User: The target is a DUF721 domain-containing protein: MVPIQHFAGSVLAELVRRQPASKERTSFAWSLAVGPALARVTTVELDQGVLAVRAKDRRWIPEIERARDVVLQKMQQLLGRDEVKKIKTRH

The starting nanobody, numbered sequentially along its chain, is: EVQLVESGGGLVKPGGSLRLSCAASGFTFSDYIRAWFRQAPGKEREFVSAISLNGSALYADSVKGRFTISRDNAKNSLYLQMNSLRAEDTAVYYCAAMKFVRGDDYNTGALVWGQGTLVTVSS

This is the structural model for those sequences.
Amino acid sequence: MVPIQHFAGSVLAELVRRQPASKERTSFAWSLAVGPALARVTTVELDQGVLAVRAKDRRWIPEIERARDVVLQKMQQLLGRDEVKKIKTRH
Amino acid sequence: EVQLVESGGGLVKPGGSLRLSCAASGFTFSDYIRAWFRQAPGKEREFVSAISLNGSALYADSVKGRFTISRDNAKNSLYLQMNSLRAEDTAVYYCAAMKFVRGDDYNTGALVWGQGTLVTVSS
């Protein structure tokens, strides 16, 4: 099924939810959660509930920190509340 | 004007290979999540593969290990290398890009679709 407009994001979100746990699934979910601007300048790894975010340049860290709570909620919706418990940022 | 155009479809024997291309115009493709879907006659459109903004790829179970998604940001293009093709891979293949609308949120995004390219796998 291919919905238009309001369903487009939920199609990709459901795709992510159906995938087995993997580094690729986590990276894909991150791209959905933060959008293109932050996704281009960051990478992520998920380990034991901690989402480690590495920024290309420390100048991006304040923007990631500003969005922290919202992004955490989005990652939990995509991957599961028990799978992502907190976000840590690194340069 | 935003446009996606697929090419590279055709008739191929089982076990063969094809490489599909998708050219984007009117927008910078690398700013979008990009995907391939397919629709067989009489069936619903289904997911094939997607590539994230950071280059990580996902695949449907039915194509994993046989298909490879890739991109060339300089050429504003997306590709699907299809190997070890089977009769059940016969479908119209569609290129898609997720267009973010206000706020860079997946809930407000929309998929832009190409016109499709036909792949027929037959003896």

Every structure and every effect on binding here is a computational prediction rather than a measurement.

With the starting design as the reference, binder Asp105 in CDR3 forms a salt bridge with target Lys74. Does the Asp105→Thr candidate retain less affinity?

Expert: Yes, it probably retains less, according to the prediction. No reliable pose emerges, so the threonine's contacts are unknown. A neutral side chain cannot keep the charge pairing with the lysine, which may account for a loss.

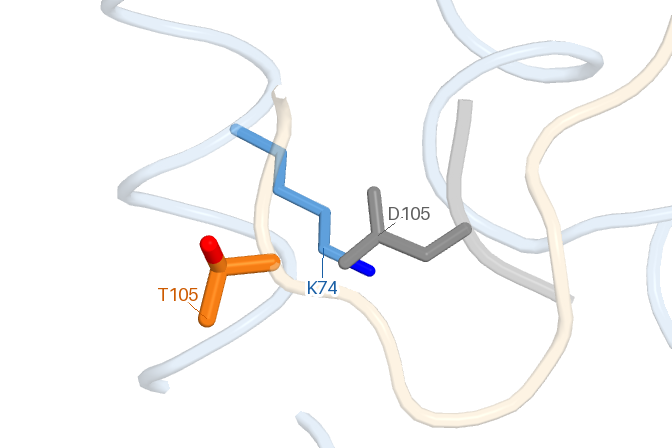
Asp105→Thr is overlaid on the earlier pose near target Lys74, with the old side chain gray, the new one orange and target residues blue. Each close-up shows one of several predicted models, with close polar atoms joined by dashes; the discussion ignores those that don't recur across predictions.

User: Binder Gly109 in CDR3 only grazes target Gln5, Ala8 and Gly9. What is the net effect of Gly109→Trp?

Expert: A net loss in predicted binding. The candidate cannot be placed with confidence. The indole may be too bulky here, or the loop may depend on the backbone freedom of glycine.

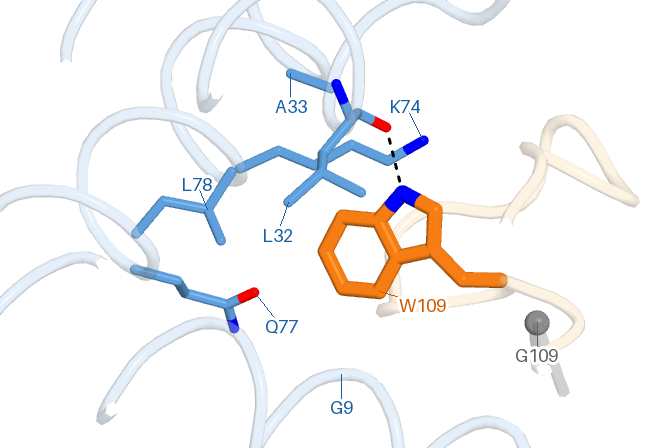
Gly109→Trp is shown with target Gly9, Leu32, Ala33, Lys74, Gln77 and Leu78.

User: Binder Leu58 in CDR2 rests against target Gln19 and Phe28. Does Leu58→Phe weaken or strengthen binding?

Expert: It weakens predicted binding, and the pose is uncertain. Phenylalanine is still hydrophobic, so shape is the likelier problem: a rigid, flat ring may not fit where the branched leucine does.

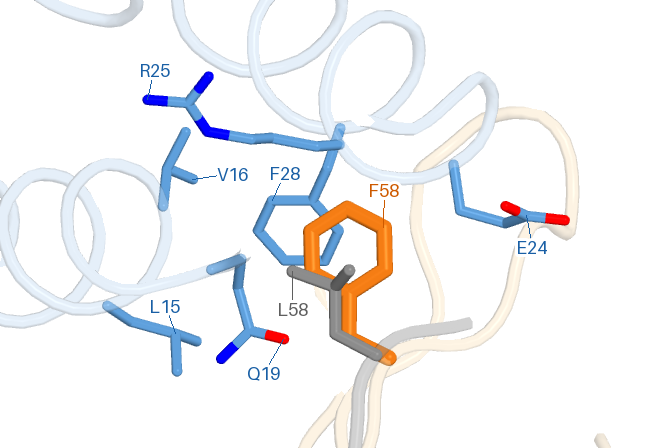
Leu58→Phe is overlaid on the earlier pose among target residues including Gln19 and Phe28.

User: Binder Ser52 in CDR2 sits against target Phe28. How does Ser52→His alter the interaction?

Expert: The modelled interaction is diminished. There is no dependable pose to inspect, but an imidazole ring plausibly needs more room than serine has beside the target's phenylalanine.

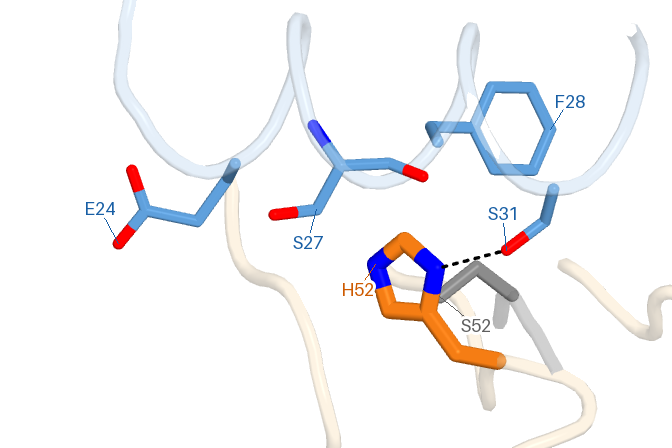
Ser52→His is shown with target Glu24, Ser27, Phe28 and Ser31.

User: Binder Ile33 in CDR1 contacts Phe28, Ser31 and Leu32 on a target helix. How does Ile33→Tyr alter recognition?

Expert: Predicted recognition probably worsens. The tyrosine's contacts are unresolved. Its longer ring and polar hydroxyl may suit this largely hydrophobic helix face less well than a compact isoleucine.

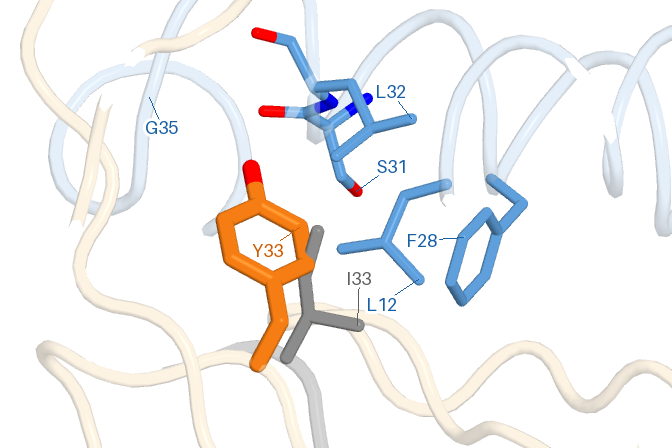
Ile33→Tyr is shown with target Leu12, Phe28, Ser31, Leu32 and Gly35.

User: Binder Asn54 in CDR2 makes only glancing contact with target Ser27 and Ala39. Does the Asn54→Tyr candidate retain less affinity than the reference?

Expert: Yes, it is predicted to retain less, and it has no convincing pose. Such light contacts do not explain the loss. Asparagine often supports tight turns, so the shape of the loop may be involved.

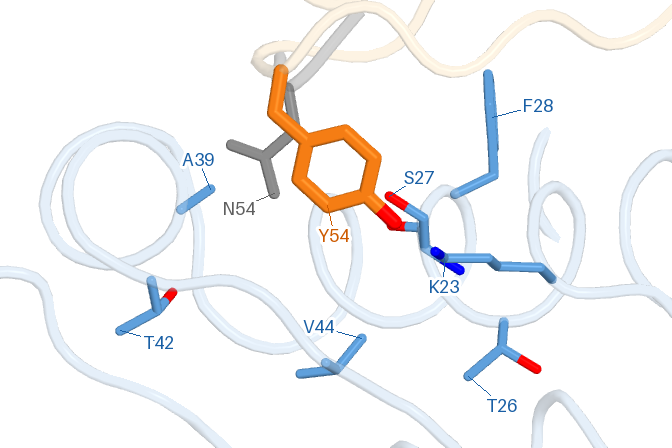
Asn54→Tyr is overlaid on the earlier pose among target residues including Ser27, Phe28 and Ala39.

User: What is the net effect of Ser52→Lys, replacing the binder's CDR2 serine next to target Phe28?

Expert: A net loss in computed binding, with no settled placement on the target. Lysine is flexible where histidine is rigid, yet both fare worse than serine, which suggests that space is limited.

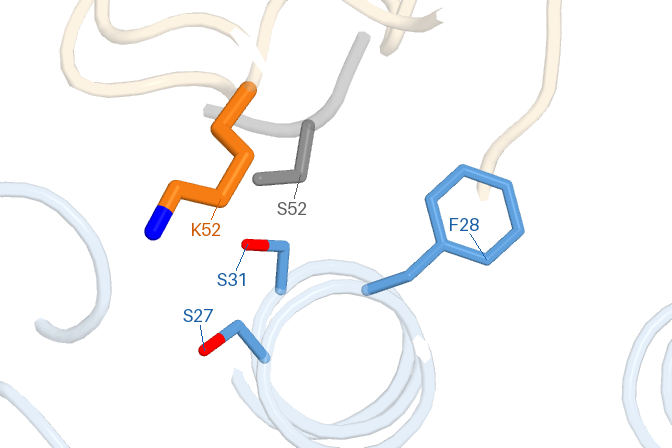
Ser52→Lys is shown with target Ser27, Phe28 and Ser31.

User: Binder Tyr106 in CDR3 lies against target Gly9, Ala13, Leu32, Lys74 and Leu78, and hydrogen-bonds to target Gln77. Does Tyr106→Leu weaken or strengthen binding?

Expert: It is expected to weaken binding. The new contacts cannot be read reliably. Leucine lacks both the hydroxyl and the broad ring, which may help tyrosine span the target helices or hold CDR3 in shape.

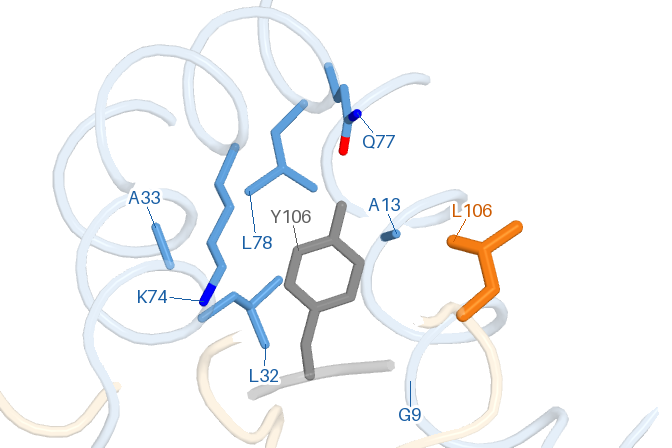
Tyr106→Leu is overlaid on the earlier pose among target residues including Leu32, Lys74, Gln77 and Leu78.

User: Binder Leu53 in CDR2 touches target Ser31, Pro36 and Ala39. State how Leu53→Met alters the interaction.

Expert: The predicted interaction is enhanced, and this candidate becomes the reference. Methionine keeps target Ser31 and Pro36 and trades Ala39 for Gly35. Hydrogen bonds appear nearby, from the backbone of binder Ser30 to target Arg40, from binder Ser52 to target Ser31, and from binder Asn54 to the backbone of target Ser27. Binder Ser56 loses contact with target Glu24. The flexible, unbranched side chain may let the loops settle more snugly against the target.

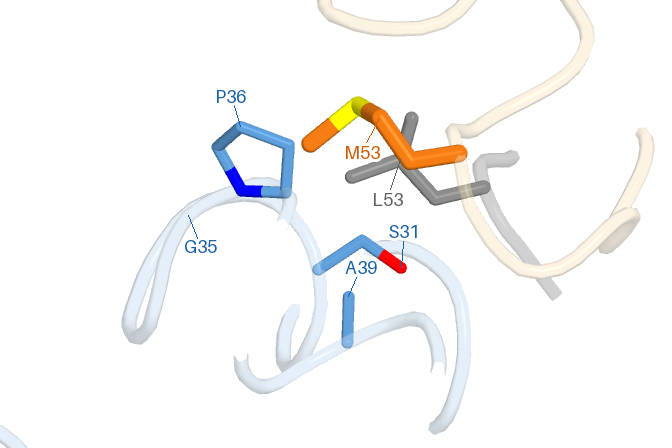
Leu53→Met is shown with target Ser31, Gly35, Pro36 and Ala39.

User: Binder Ser52 now hydrogen-bonds to target Ser31 as well as touching Phe28. How does Ser52→Arg alter recognition?

Expert: Recognition worsens sharply in the prediction, and no trustworthy pose remains. As with histidine and lysine, bulk is the likely obstacle, and the substitution also removes the hydroxyl suited to that short hydrogen bond.

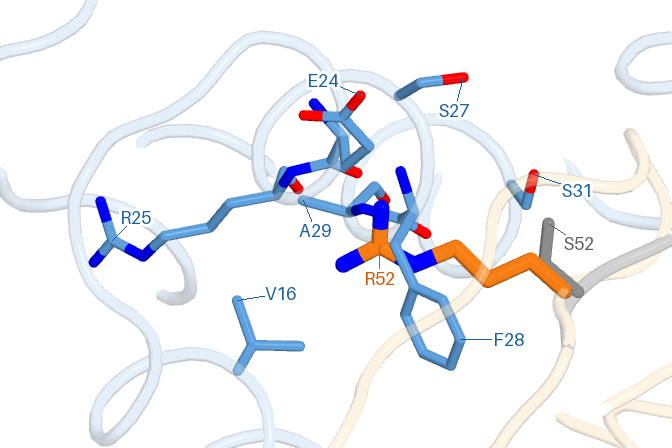
Ser52→Arg is overlaid on the earlier pose among target residues including Ser27, Phe28 and Ser31.

User: Binder Leu58 still meets target Gln19 and Phe28. Does the Leu58→His candidate retain less affinity than the reference?

Expert: Yes, its predicted affinity is far lower, and its placement is unclear. Histidine brings a flat ring, as phenylalanine does, and adds polarity where a nonpolar contact seems to be preferred.

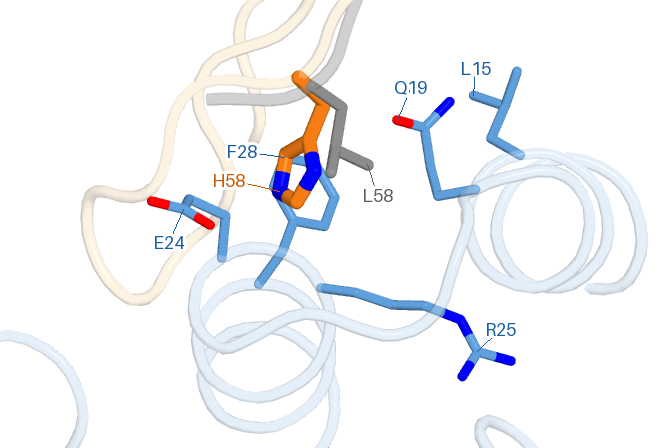
Leu58→His is overlaid on the earlier pose with target Leu15, Gln19, Glu24, Arg25 and Phe28.

User: What is the net effect of Leu58→Tyr, at that same binder contact with target Gln19 and Phe28?

Expert: A large net loss in modelled binding, again without a credible pose. An aromatic partner for target Phe28 might seem attractive, but every ring tried here fares worse, suggesting a space better shaped for leucine.

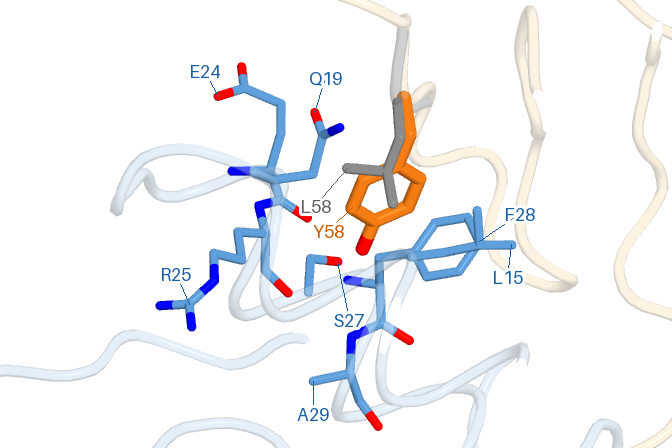
Leu58→Tyr is overlaid on the earlier pose among target residues including Leu15, Gln19 and Phe28.

User: Does Leu58→Gln, replacing the binder leucine beside target Gln19 and Phe28 with an amide, weaken or strengthen binding?

Expert: It weakens computed binding. The nanobody adopts a different pose, in which the glutamine merely brushes target Arg18. Avoiding a ring is apparently not enough: the position seems to need leucine's hydrophobicity as well as its shape.

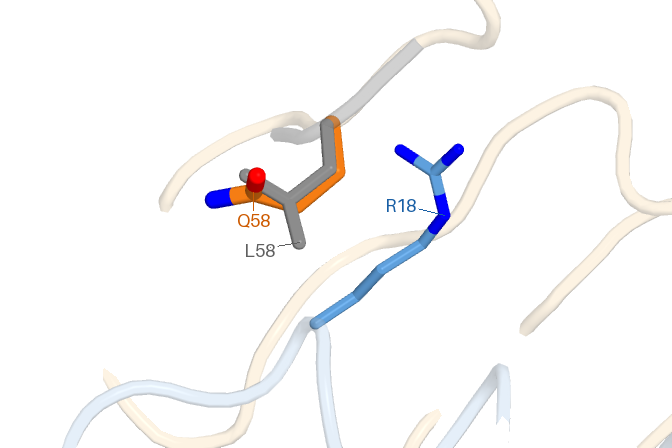
Leu58→Gln is shown near target Arg18, with the earlier binder overlaid on the new pose.

User: Binder Ser56 in CDR2 hydrogen-bonds to target Ser27 and nestles against both it and Phe28. How does Ser56→Met alter the interaction?

Expert: The predicted interaction is greatly diminished, and the pose is unresolved. Methionine cannot replace the hydroxyl's hydrogen bond, and its length may crowd the target helix.

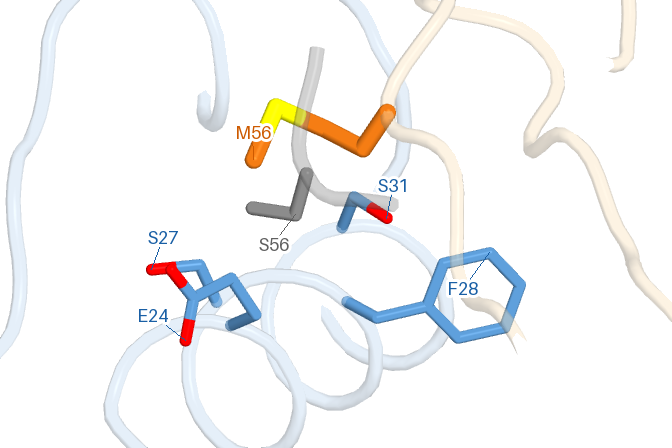
Ser56→Met is shown with target Glu24, Ser27, Phe28 and Ser31.

User: Binder Arg102 in CDR3 has no consistent contact with the target. How does Arg102→Phe alter recognition?

Expert: Predicted recognition improves, and the substitution joins Met53 in the reference. The phenylalanine lies against target Ala33, Lys74, Gln77 and Leu78. The alanine, the leucine and the hydrocarbon parts of the polar side chains plausibly offer a good surface for a ring, whereas arginine's positive charge may be unwelcome beside the lysine.

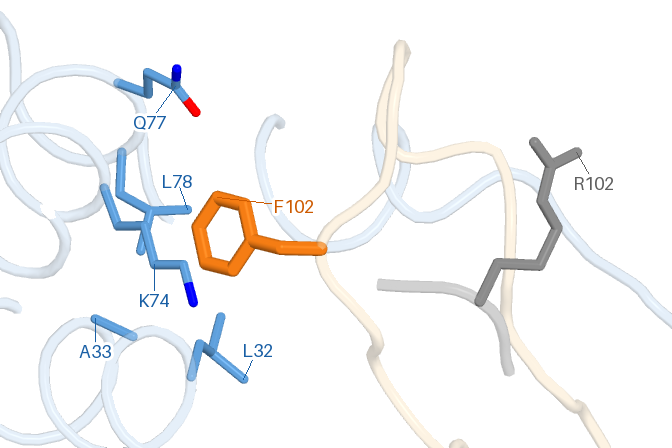
Arg102→Phe is shown with target Leu32, Ala33, Lys74, Gln77 and Leu78, with the earlier binder overlaid on the new pose.

User: In this reference, binder Tyr106 makes no persistent target contact. Does the Tyr106→Lys candidate retain less affinity?

Expert: Yes, it is predicted to retain much less. The lysine only skims target Ala8. Binder Leu58, Phe100 and Phe102 gain contacts with target Arg25, Leu78 and Leu32 respectively, but binder Asn54 and Ser56 lose their hydrogen bonds to target Ser27. The tyrosine's own contacts do not explain the result. Since leucine also fares worse here, the ring may support a CDR3 shape that seats the whole binder.

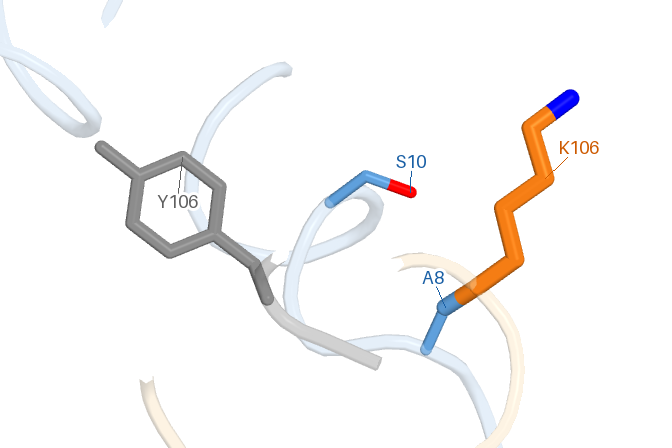
Tyr106→Lys is shown with target Ala8 and Ser10, with the earlier binder overlaid on the new pose.

User: Binder Leu111 in CDR3 touches target Phe7 and shares a backbone-to-backbone hydrogen bond with target Gln5. What is the net effect of Leu111→Asp?

Expert: A net gain in predicted binding, so this candidate becomes the reference. Aspartate hydrogen-bonds to target His6 and the backbone of Phe7, and rests against both residues. Binder Ile33 and Ala35 now reach target Phe7, and binder Phe37 reaches target Ile4, while binder Met53 loses target Gly35. The short hydrogen-bond acceptor may hold the target's N-terminal loop so that its hydrophobic side chains tuck against the nanobody.

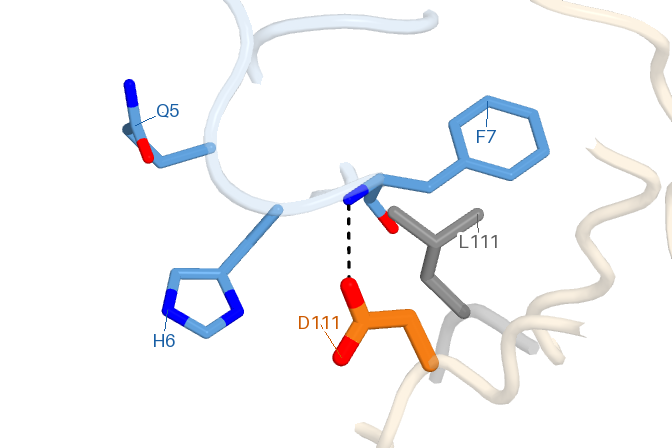
Leu111→Asp is shown with target Gln5, His6 and Phe7.

User: Binder Ala96, at the base of CDR3, lightly touches target Phe7. Does Ala96→Leu weaken or strengthen binding?

Expert: It weakens predicted binding substantially. Leucine contacts target Ala8, and binder Met98 gains target Leu12. However, binder Ile33 loses target Phe7 and Phe28, and binder Ala35 also loses Phe7. The larger side chain likely takes up room that target Phe7 needs.

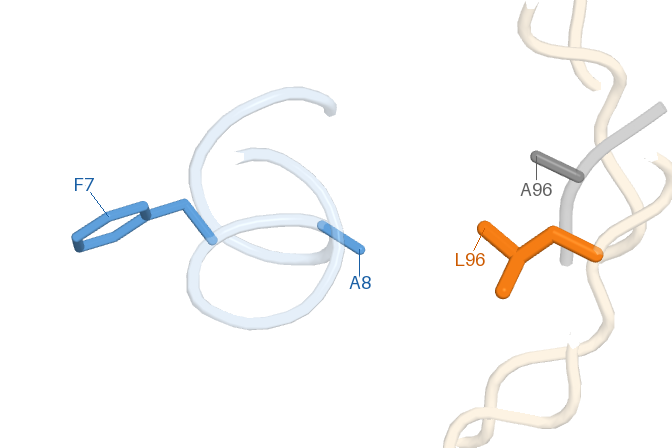
Ala96→Leu is shown with target Phe7 and Ala8.

User: Which candidate is best overall?

Expert: Leu53→Met/Arg102→Phe/Leu111→Asp ranks far above the starting design in predicted binding, and its interface is modelled with confidence.

Its sequence is: EVQLVESGGGLVKPGGSLRLSCAASGFTFSDYIRAWFRQAPGKEREFVSAISMNGSALYADSVKGRFTISRDNAKNSLYLQMNSLRAEDTAVYYCAAMKFVFGDDYNTGADVWGQGTLVTVSS

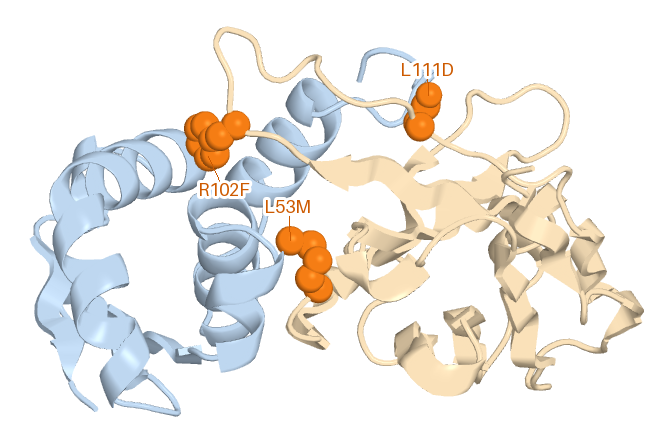
The whole complex shows the target in pale blue and the binder in pale orange, with binder Met53, Phe102 and Asp111 as orange spheres.

User: What does this target want from a binder?

Expert: The predictions favor compact hydrophobic side chains around target Phe28 and Leu32, supplied by binder Ile33, Ala50 and Leu58. Beside them, small polar residues at binder positions 52, 54 and 56 hydrogen-bond to target Ser27 and Ser31. A flexible methionine at binder position 53 meets target Pro36, and binder Asp31 pairs with target Arg40, though no substitution tests that salt bridge.

In CDR3, they favor an aromatic ring at 102 against target Ala33, Lys74, Gln77 and Leu78, and tyrosine at 106, which in the best design hydrogen-bonds to target Gln77 and, backbone to backbone, Gly9. Aspartate at 111 engages target His6 and Phe7, while binder Ile33, Ala35, Phe37, Met98 and Trp113 surround that phenylalanine.

The predictions argue against larger side chains at binder positions 52, 54, 56, 96 and 109, rings or polar groups at 58, and leucine or lysine at 106. Tyrosine at 33 and threonine at 105 are probably also best avoided.